The starting design is an antibody Fv set against strands and loops of GrlR, a type III secretion system negative regulator from Variovorax. All structures and outcomes here are computed predictions, with no binding measurements behind them.

Target: MKNGIYESTFTTNVGNLGKGTILINRNLFVGADALHFYRGEIDRSDGELNVLMEVTRHNFAADSPLGRDPIFTLNWSGTSLGNETFKLSCEPAGSGVRIYASGTLLKAFE

Starting design: VH: QITLKESGPTLVKPTQTLTLTCTFSGFSLETEVVRISWIRQPPGKALEWLALIDDNDNKYNNPSLKSRLTVTKDTSKNQVVLTMTNMDPVDTATYYCARVWFKYVLYYWGQGTLVTVSS VL: DIQMTQSPSSLSTSVGDRVTITCRASQGINKRLAWYQQKPGKAPKLLIYEANLLRSGVASRFSGSGSGTDFTFTISSLQPEDVATYFCQQTLELPLTFGQGTKLEIK

This is the structural model for those sequences.
Amino acid sequence: MKNGIYESTFTTNVGNLGKGTILINRNLFVGADALHFYRGEIDRSDGELNVLMEVTRHNFAADSPLGRDPIFTLNWSGTSLGNETFKLSCEPAGSGVRIYASGTLLKAFE
Amino acid sequence: QITLKESGPTLVKPTQTLTLTCTFSGFSLETEVVRISWIRQPPGKALEWLALIDDNDNKYNNPSLKSRLTVTKDTSKNQVVLTMTNMDPVDTATYYCARVWFKYVLYYWGQGTLVTVSS
Amino acid sequence: DIQMTQSPSSLSTSVGDRVTITCRASQGINKRLAWYQQKPGKAPKLLIYEANLLRSGVASRFSGSGSGTDFTFTISSLQPEDVATYFCQQTLELPLTFGQGTKLEIK
Repeated sequence: MKNGIYESTFTTNVGNLGKGTILINRNLFVGADALHFYRGEIDRSDGELNVLMEVTRHNFAADSPLGRDPIFTLNWSGTSLGNETFKLSCEPAGSGVRIYASGTLLKAFE
Repeated sequence: QITLKESGPTLVKPTQTLTLTCTFSGFSLETEVVRISWIRQPPGKALEWLALIDDNDNKYNNPSLKSRLTVTKDTSKNQVVLTMTNMDPVDTATYYCARVWFKYVLYYWGQGTLVTVSS
Repeated sequence: DIQMTQSPSSLSTSVGDRVTITCRASQGINKRLAWYQQKPGKAPKLLIYEANLLRSGVASRFSGSGSGTDFTFTISSLQPEDVATYFCQQTLELPLTFGQGTKLEIK
């Protein structure tokens, strides 16, 4: 993945959850949307992506579609499509709901 | 494709200094944020954490081993080096290096090297 | 320091059986717990992290659960290749600490 700013669209098998901004630098990332901060690490091997993402809720004025905990962790797996796009999914443990993230580079740092 | 490999002596005498090198392939210390931990396992016993070096070159040692441990990183050689002074037969163990993923998950392990300490 | 206590220390059961191993932390660690498999003469292999997240490529018969101080590792249907020692690790803070391991054998 190129270092840069990505727009990530989050969906479920039952609807759209919204968009977030993700900053990727090497194997690390940070990000945010209206409800949550994101940070984590990317592991890449043979085109396969594995992502461990810590989610911290910063806005309690509205219900979160990601659950009730103020801090929790998601494991994403998927692929990069070239070095400017990614497609990931995860199933939060015990949720029965699969979440999809697809991202596209908005601006490279270099 | 990602591998870590420990190298160094397999037999040392009491009081000698052990130096072990962990060499990486499939990722680069120059291009990735990498944290490395050293762990040992005496034969038939539980794992014991030794040390960790993070991406900012901060070093953390197991307090039970005091100042016996030194960890250094050589980015150009894609290596991390563990030095352990004043070896004793109780230090006989298989020594592992491991890549630390977010928080303290030991995601990739080397194959390990058995170090025997005897007179 | 956070101490990890694992139970049982050994277990012998039959192919196809459900296996349950428990791990207890001396203080709350939220979900900061990993499970490893170690075969004789080999390095540990990460199976599960964050208590219940399966590493990519790990068979779905492996699972984990728990939060706080009490954690469970389960093999839903034991296979011959699952003979190994299993251990937990708290991933919350330094010093890193491990359970003493559970040796799993087939009758």

Numbering is sequential along each chain, rather than by an antibody scheme. Heavy-chain CDR-H3 lies across target E41, D43, L52 and E54, while CDR-H1 reaches target R26, N27 and L28. Light-chain CDR-L2 meets target E48 and T73. Each mutant is made from, and compared with, the best design so far, called the incumbent.

## Mutant 1

Heavy-chain L29, in CDR-H1, has no lasting contact with the target. What does L29P do?

Result: Predicted affinity rises, and this becomes the incumbent. The proline only grazes target R26, but heavy-chain E32 now rests against target N27 and heavy-chain D55 forms a salt bridge with R26. Proline's restricted backbone may favor a loop shape that allows these contacts.

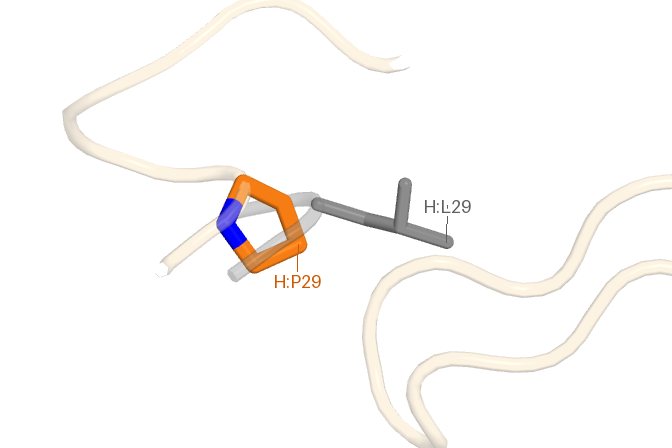
Heavy-chain L29P with the old binder overlaid on the new pose, old side chain gray and new orange; target residues, blue in other close-ups, are too distant to draw. The close-ups each come from a single predicted structure, whose polar contacts are dashed; some don't hold up in repeat predictions, and the text doesn't count them.

## Mutant 2

In CDR-H3, heavy-chain W101 contacts target E41, D43 and L52, while heavy-chain F102 contacts target G40, E41, L52 and E54. What follows from W101F with F102A?

Result: The mutant ranks far worse and cannot be placed on the target reliably. Shrinking both side chains may remove too much packing.

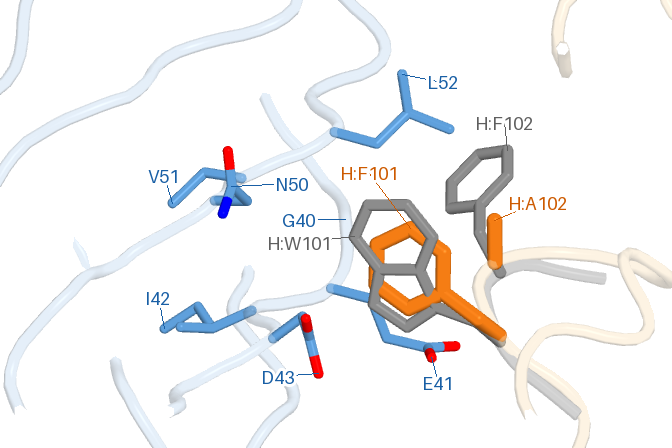
Heavy-chain W101F and F102A, with target E41, D43 and L52.

## Mutant 3

Besides its packing, heavy-chain F102 makes a backbone hydrogen bond to target E41. How does F102A fare alone?

Result: It scores far below the incumbent, again without a trustworthy pose. In this background, the ring seems to help seat the loop.

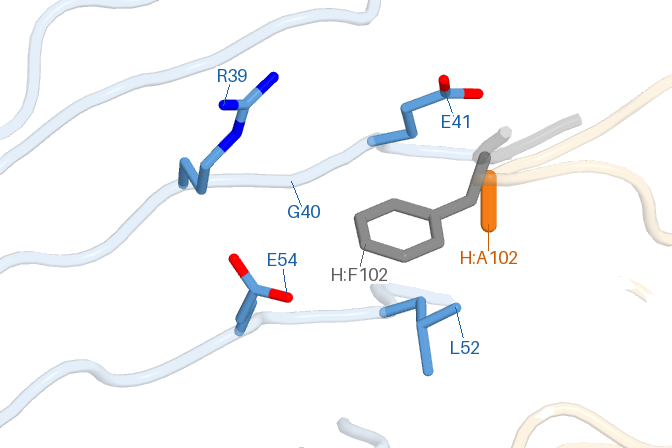
Heavy-chain F102A, with target R39, E41, L52 and E54.

## Mutant 4

Heavy-chain Y107, in CDR-H3, lies against target D43. What happens with Y107K?

Result: Predicted affinity is about level, so the incumbent stays. Lysine keeps that packing and forms salt bridges with target D43 and D46. Heavy-chain I2 gains contact with target S45, while light-chain L53 leaves target T73, so gains and losses may cancel.

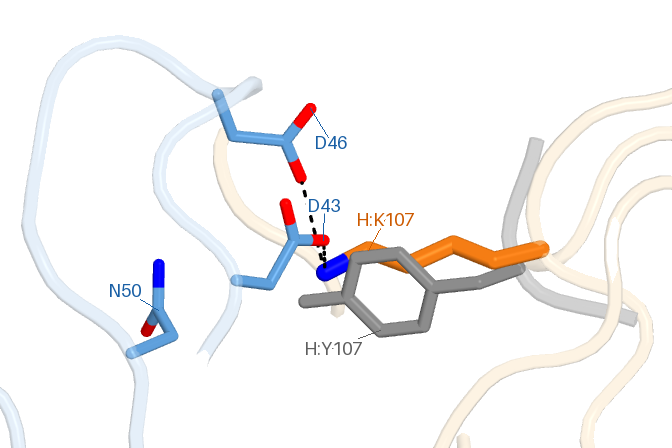
Heavy-chain Y107K, with target D43, D46 and N50.

## Mutant 5

Light-chain R32, in CDR-L1, forms a salt bridge with target E54. What does R32H change?

Result: The modelled interface deteriorates. Histidine, shorter and mostly uncharged, holds no stable contact, although heavy-chain K103 now pairs with target E54. That exchange may be a poor one in this background.

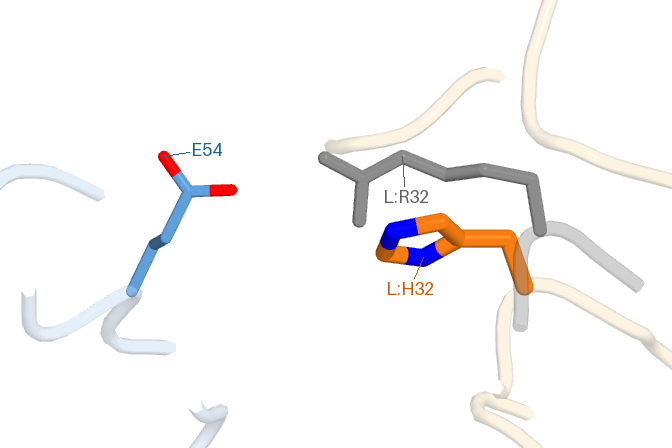
Light-chain R32H, with target E54.

## Mutant 6

Heavy-chain Y108, in CDR-H3, touches and hydrogen-bonds to target D43, and light-chain R32 pairs with target E54. What about Y108R together with R32S?

Result: This mutant is expected to be a weaker binder. Neither new residue engages the target steadily. Heavy-chain R99 and Y107 gain bonds to target E41 and D43 respectively, but heavy-chain D55 and light-chain L53 lose contacts. Either substitution could be responsible.

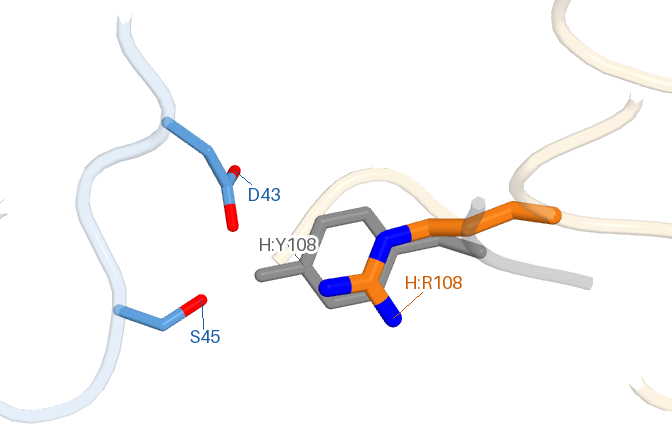
Heavy-chain Y108R, with target D43 and S45.

## Mutant 7

Heavy-chain W101 spreads over target E41, D43 and L52. How does W101A compare?

Result: Predicted affinity falls. Alanine merely brushes target E41, suggesting that the broad tryptophan ring supplies useful packing across these strands.

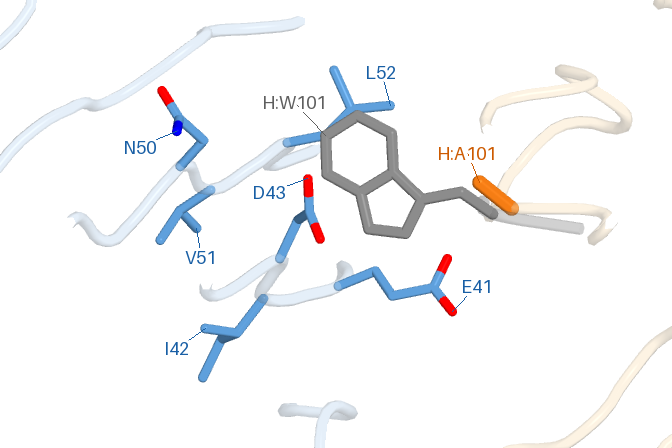
Heavy-chain W101A, with target E41, I42, D43 and L52.

## Mutant 8

Heavy-chain Y107 rests on target D43, and light-chain L53, in CDR-L2, on target T73 and N75. What comes of combining Y107K and L53V?

Result: The mutant ranks better, and both substitutions carry forward. Lysine pairs with target D43 and D46, and the smaller valine retains contact with target N75. Heavy-chain I2 and Y108 reach target S45, and Y108 also hydrogen-bonds to D46. Since Y107K alone is neutral, L53V appears to tip the balance, at least alongside the lysine.

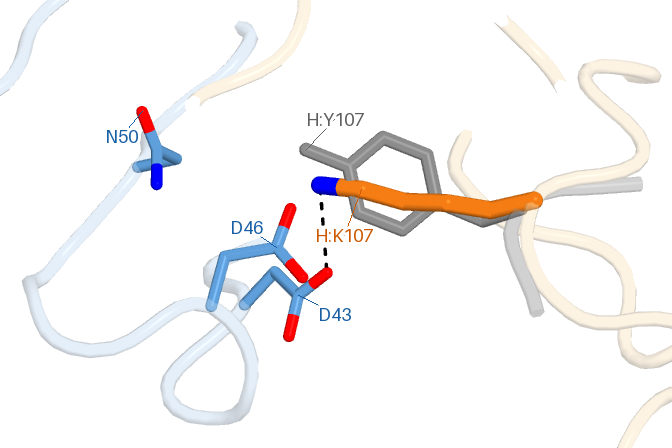
Heavy-chain Y107K, with target D43, D46 and N50.

## Mutant 9

Light-chain R32 bonds to target E54 and T73, while light-chain Y49, in the framework, touches target L52. What is the effect of R32E with Y49F?

Result: The ranking hardly moves, and the incumbent stays. Glutamate only skims target T73, while phenylalanine contacts target L52 and N75. Heavy-chain K103 leaves the like-charged target R39 and settles against target L52 and E54, which may offset the lost salt bridge.

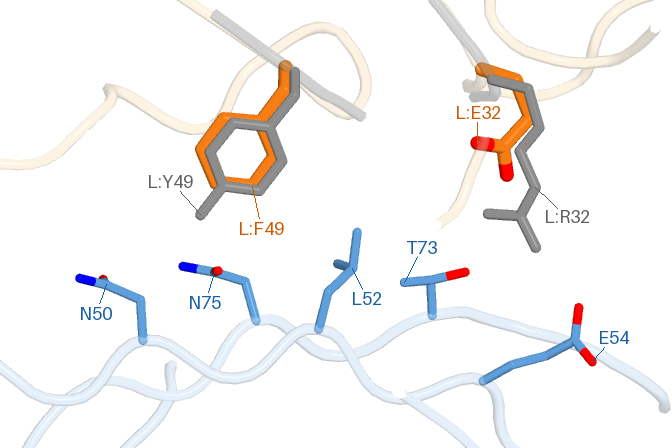
Light-chain Y49F and R32E, with target L52, E54, T73 and N75.

## Mutant 10

Heavy-chain E30, in CDR-H1, just brushes target R26. What does E30S do?

Result: Predicted affinity holds about steady, and the substitution is not kept. Serine makes equally faint contact, so the negative charge seems to contribute little.

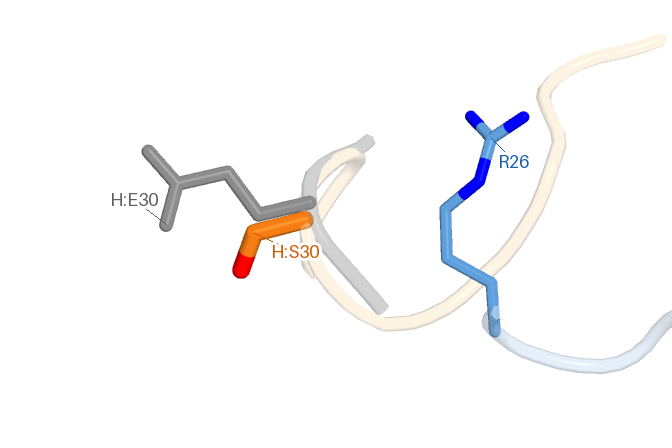
Heavy-chain E30S, with target R26.

## Mutant 11

Heavy-chain V33, in CDR-H1, sits against target L28 and makes a backbone hydrogen bond to target N27. How does V33H fare?

Result: It scores below the incumbent. Histidine keeps both interactions and also touches target R26, so the contacts do not explain the drop. A compact nonpolar side chain may suit the target leucine better.

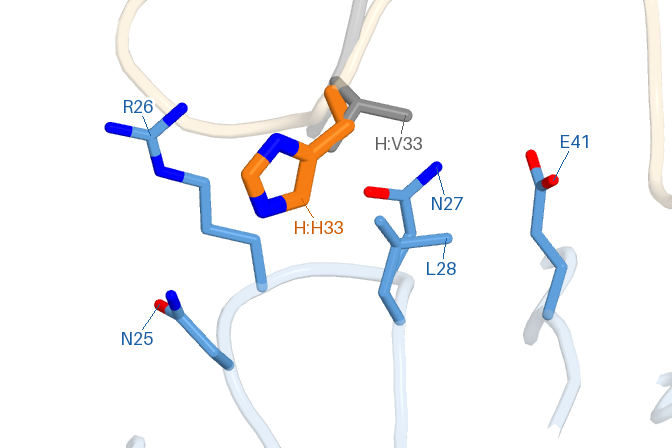
Heavy-chain V33H, with target R26, N27 and L28.

## Mutant 12

Light-chain R55, in CDR-L2, forms a salt bridge with target D46. What follows from R55N?

Result: A weaker binder is expected. Asparagine makes no lasting contact, and heavy-chain K107 also loses its bridge to target D46. Heavy-chain I2 and W101 part from target S45 and N50 respectively. The arginine probably helps hold this acidic loop against the binder.

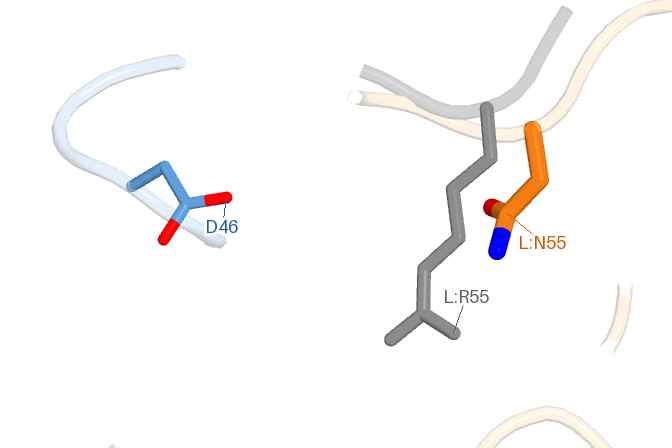
Light-chain R55N, with target D46.

## Mutant 13

Heavy-chain E32, in CDR-H1, lies against target N27. What happens with E32L?

Result: Predicted affinity falls sharply. Leucine still touches target N27, but contacts elsewhere rearrange: among other shifts, heavy-chain D55 loses its bridge to target R26 while heavy-chain R99 gains one to target E41. A nonpolar side chain may fit poorly near target R26 and R44.

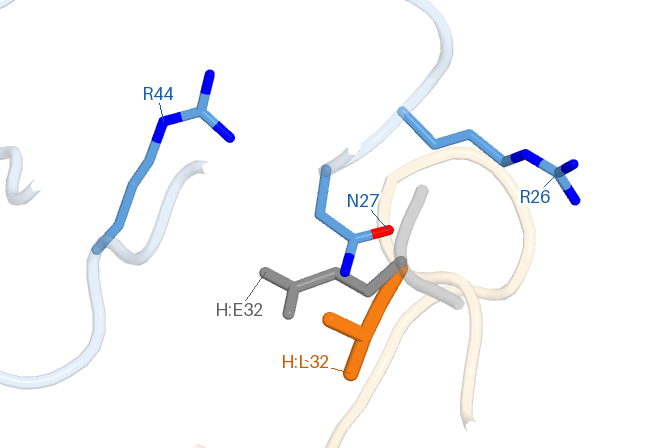
Heavy-chain E32L, with target R26, N27 and R44.

## Mutant 14

Heavy-chain R35, in CDR-H1, forms a salt bridge with target E41, which heavy-chain V100, in CDR-H3, scarcely reaches. What do R35Y and V100F do together?

Result: The mutant ranks far worse, and no dependable pose emerges. Lost charge pairing, crowding by the new rings, or both could be the cause.

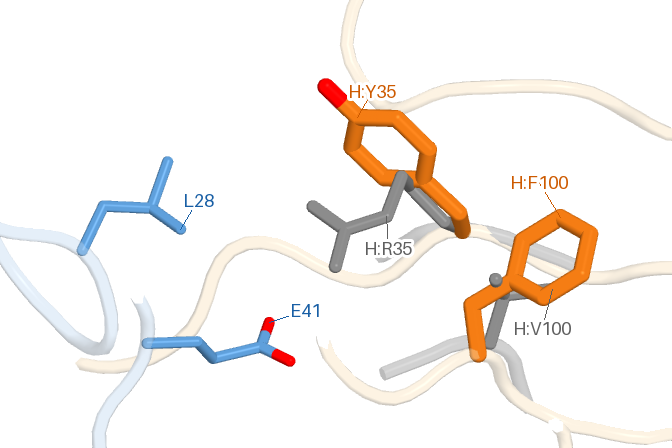
Heavy-chain R35Y and V100F, with target L28 and E41.

## Mutant 15

Heavy-chain E30 has only glancing contact with target R26. How does the nonpolar substitution E30L compare?

Result: It scores about level with the incumbent, which stays. Leucine also just grazes target R26 and probably finds little surface to bury.

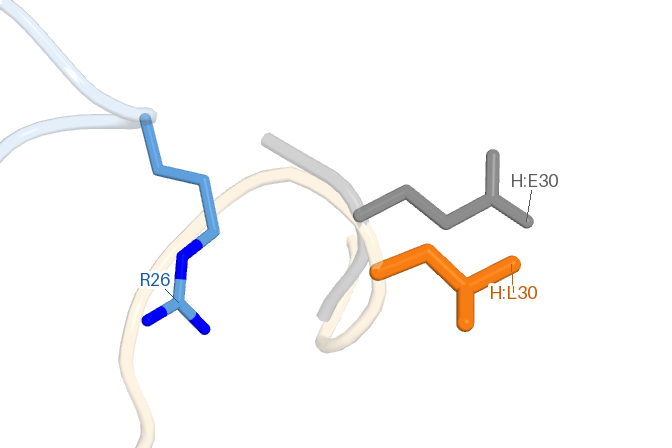
Heavy-chain E30L, with target R26.

## Mutant 16

What about heavy-chain E30D, which keeps the charge near target R26 on a shorter side chain?

Result: The ranking is essentially unchanged, and the incumbent remains. Contact is still marginal, consistent with a tolerant position at the edge of the interface.

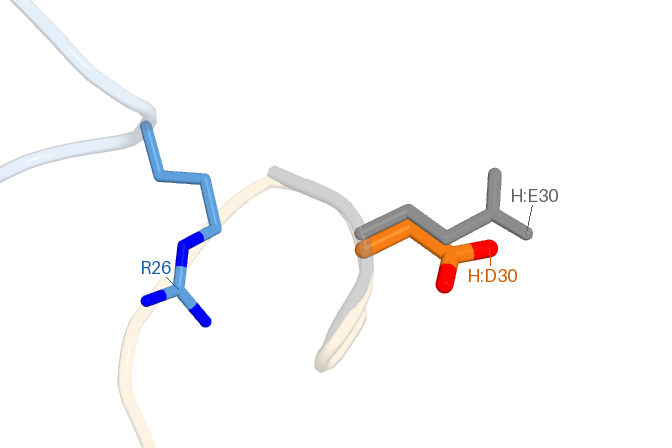
Heavy-chain E30D, with target R26.

## Mutant 17

Heavy-chain F102 contacts target R39, G40, E41, L52 and E54, with a backbone hydrogen bond to E41. What does F102A do to this incumbent?

Result: The modelled interface improves greatly, and the mutant becomes the incumbent. Alanine keeps the backbone bond and the contact with target L52. Heavy-chain W101 now touches target I42 and hydrogen-bonds to its backbone, and heavy-chain T31 gains a backbone hydrogen bond to target R44. Heavy-chain Y108 lets go of target S45 and D46, and light-chain R32 loses its bond to target T73.

The same substitution ranks far worse in mutant 3, which lacks heavy-chain Y107K and light-chain L53V. That pair may secure the binder well enough that removing the ring lets it settle into a better fit.

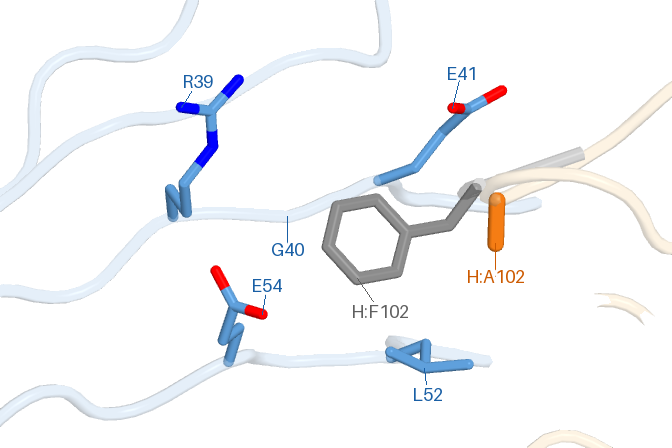
Heavy-chain F102A, with target R39, E41, L52 and E54.

## What does this target want from a binder?

The best design is mutant 17, carrying heavy-chain L29P, F102A and Y107K with light-chain L53V. It ranks far better than the start, and its interface is predicted with confidence.

Final design: VH: QITLKESGPTLVKPTQTLTLTCTFSGFSPETEVVRISWIRQPPGKALEWLALIDDNDNKYNNPSLKSRLTVTKDTSKNQVVLTMTNMDPVDTATYYCARVWAKYVLKYWGQGTLVTVSS VL: DIQMTQSPSSLSTSVGDRVTITCRASQGINKRLAWYQQKPGKAPKLLIYEANVLRSGVASRFSGSGSGTDFTFTISSLQPEDVATYFCQQTLELPLTFGQGTKLEIK

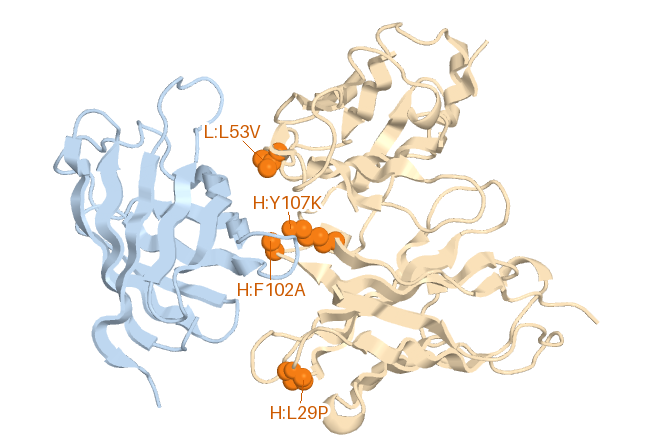
The whole final complex, with the target pale blue, the binder pale orange and side chains that differ from the start as orange spheres.

The predictions favor a broad aromatic side chain at heavy-chain 101, spanning the target strands at E41 to D43 and V51 to L52. Around it they favor positive charges facing the target's acids: heavy-chain R35 at E41, heavy-chain K107 at D43 and D46, and light-chain R55 at D46, with the clearest evidence for R55. Heavy-chain Y108 adds a hydrogen bond to target D43, and light-chain V53 offers compact packing against target N75.

In heavy-chain CDR-H1, they favor proline at 29, glutamate at 32 (which ends up bonded to target N27 and R44) and a small nonpolar residue at 33. Position 30 tolerates every substitution tried.

They disfavor alanine at heavy-chain 101, leucine at heavy-chain 32, histidine at heavy-chain 33, paired aromatics at heavy-chain 35 and 100, and loss of the light-chain R55 charge. Replacing light-chain R32 gives mixed results. Alanine at heavy-chain 102 is favored only with heavy-chain K107 and light-chain V53 in place, so a substitution is best judged in the background where it will be used.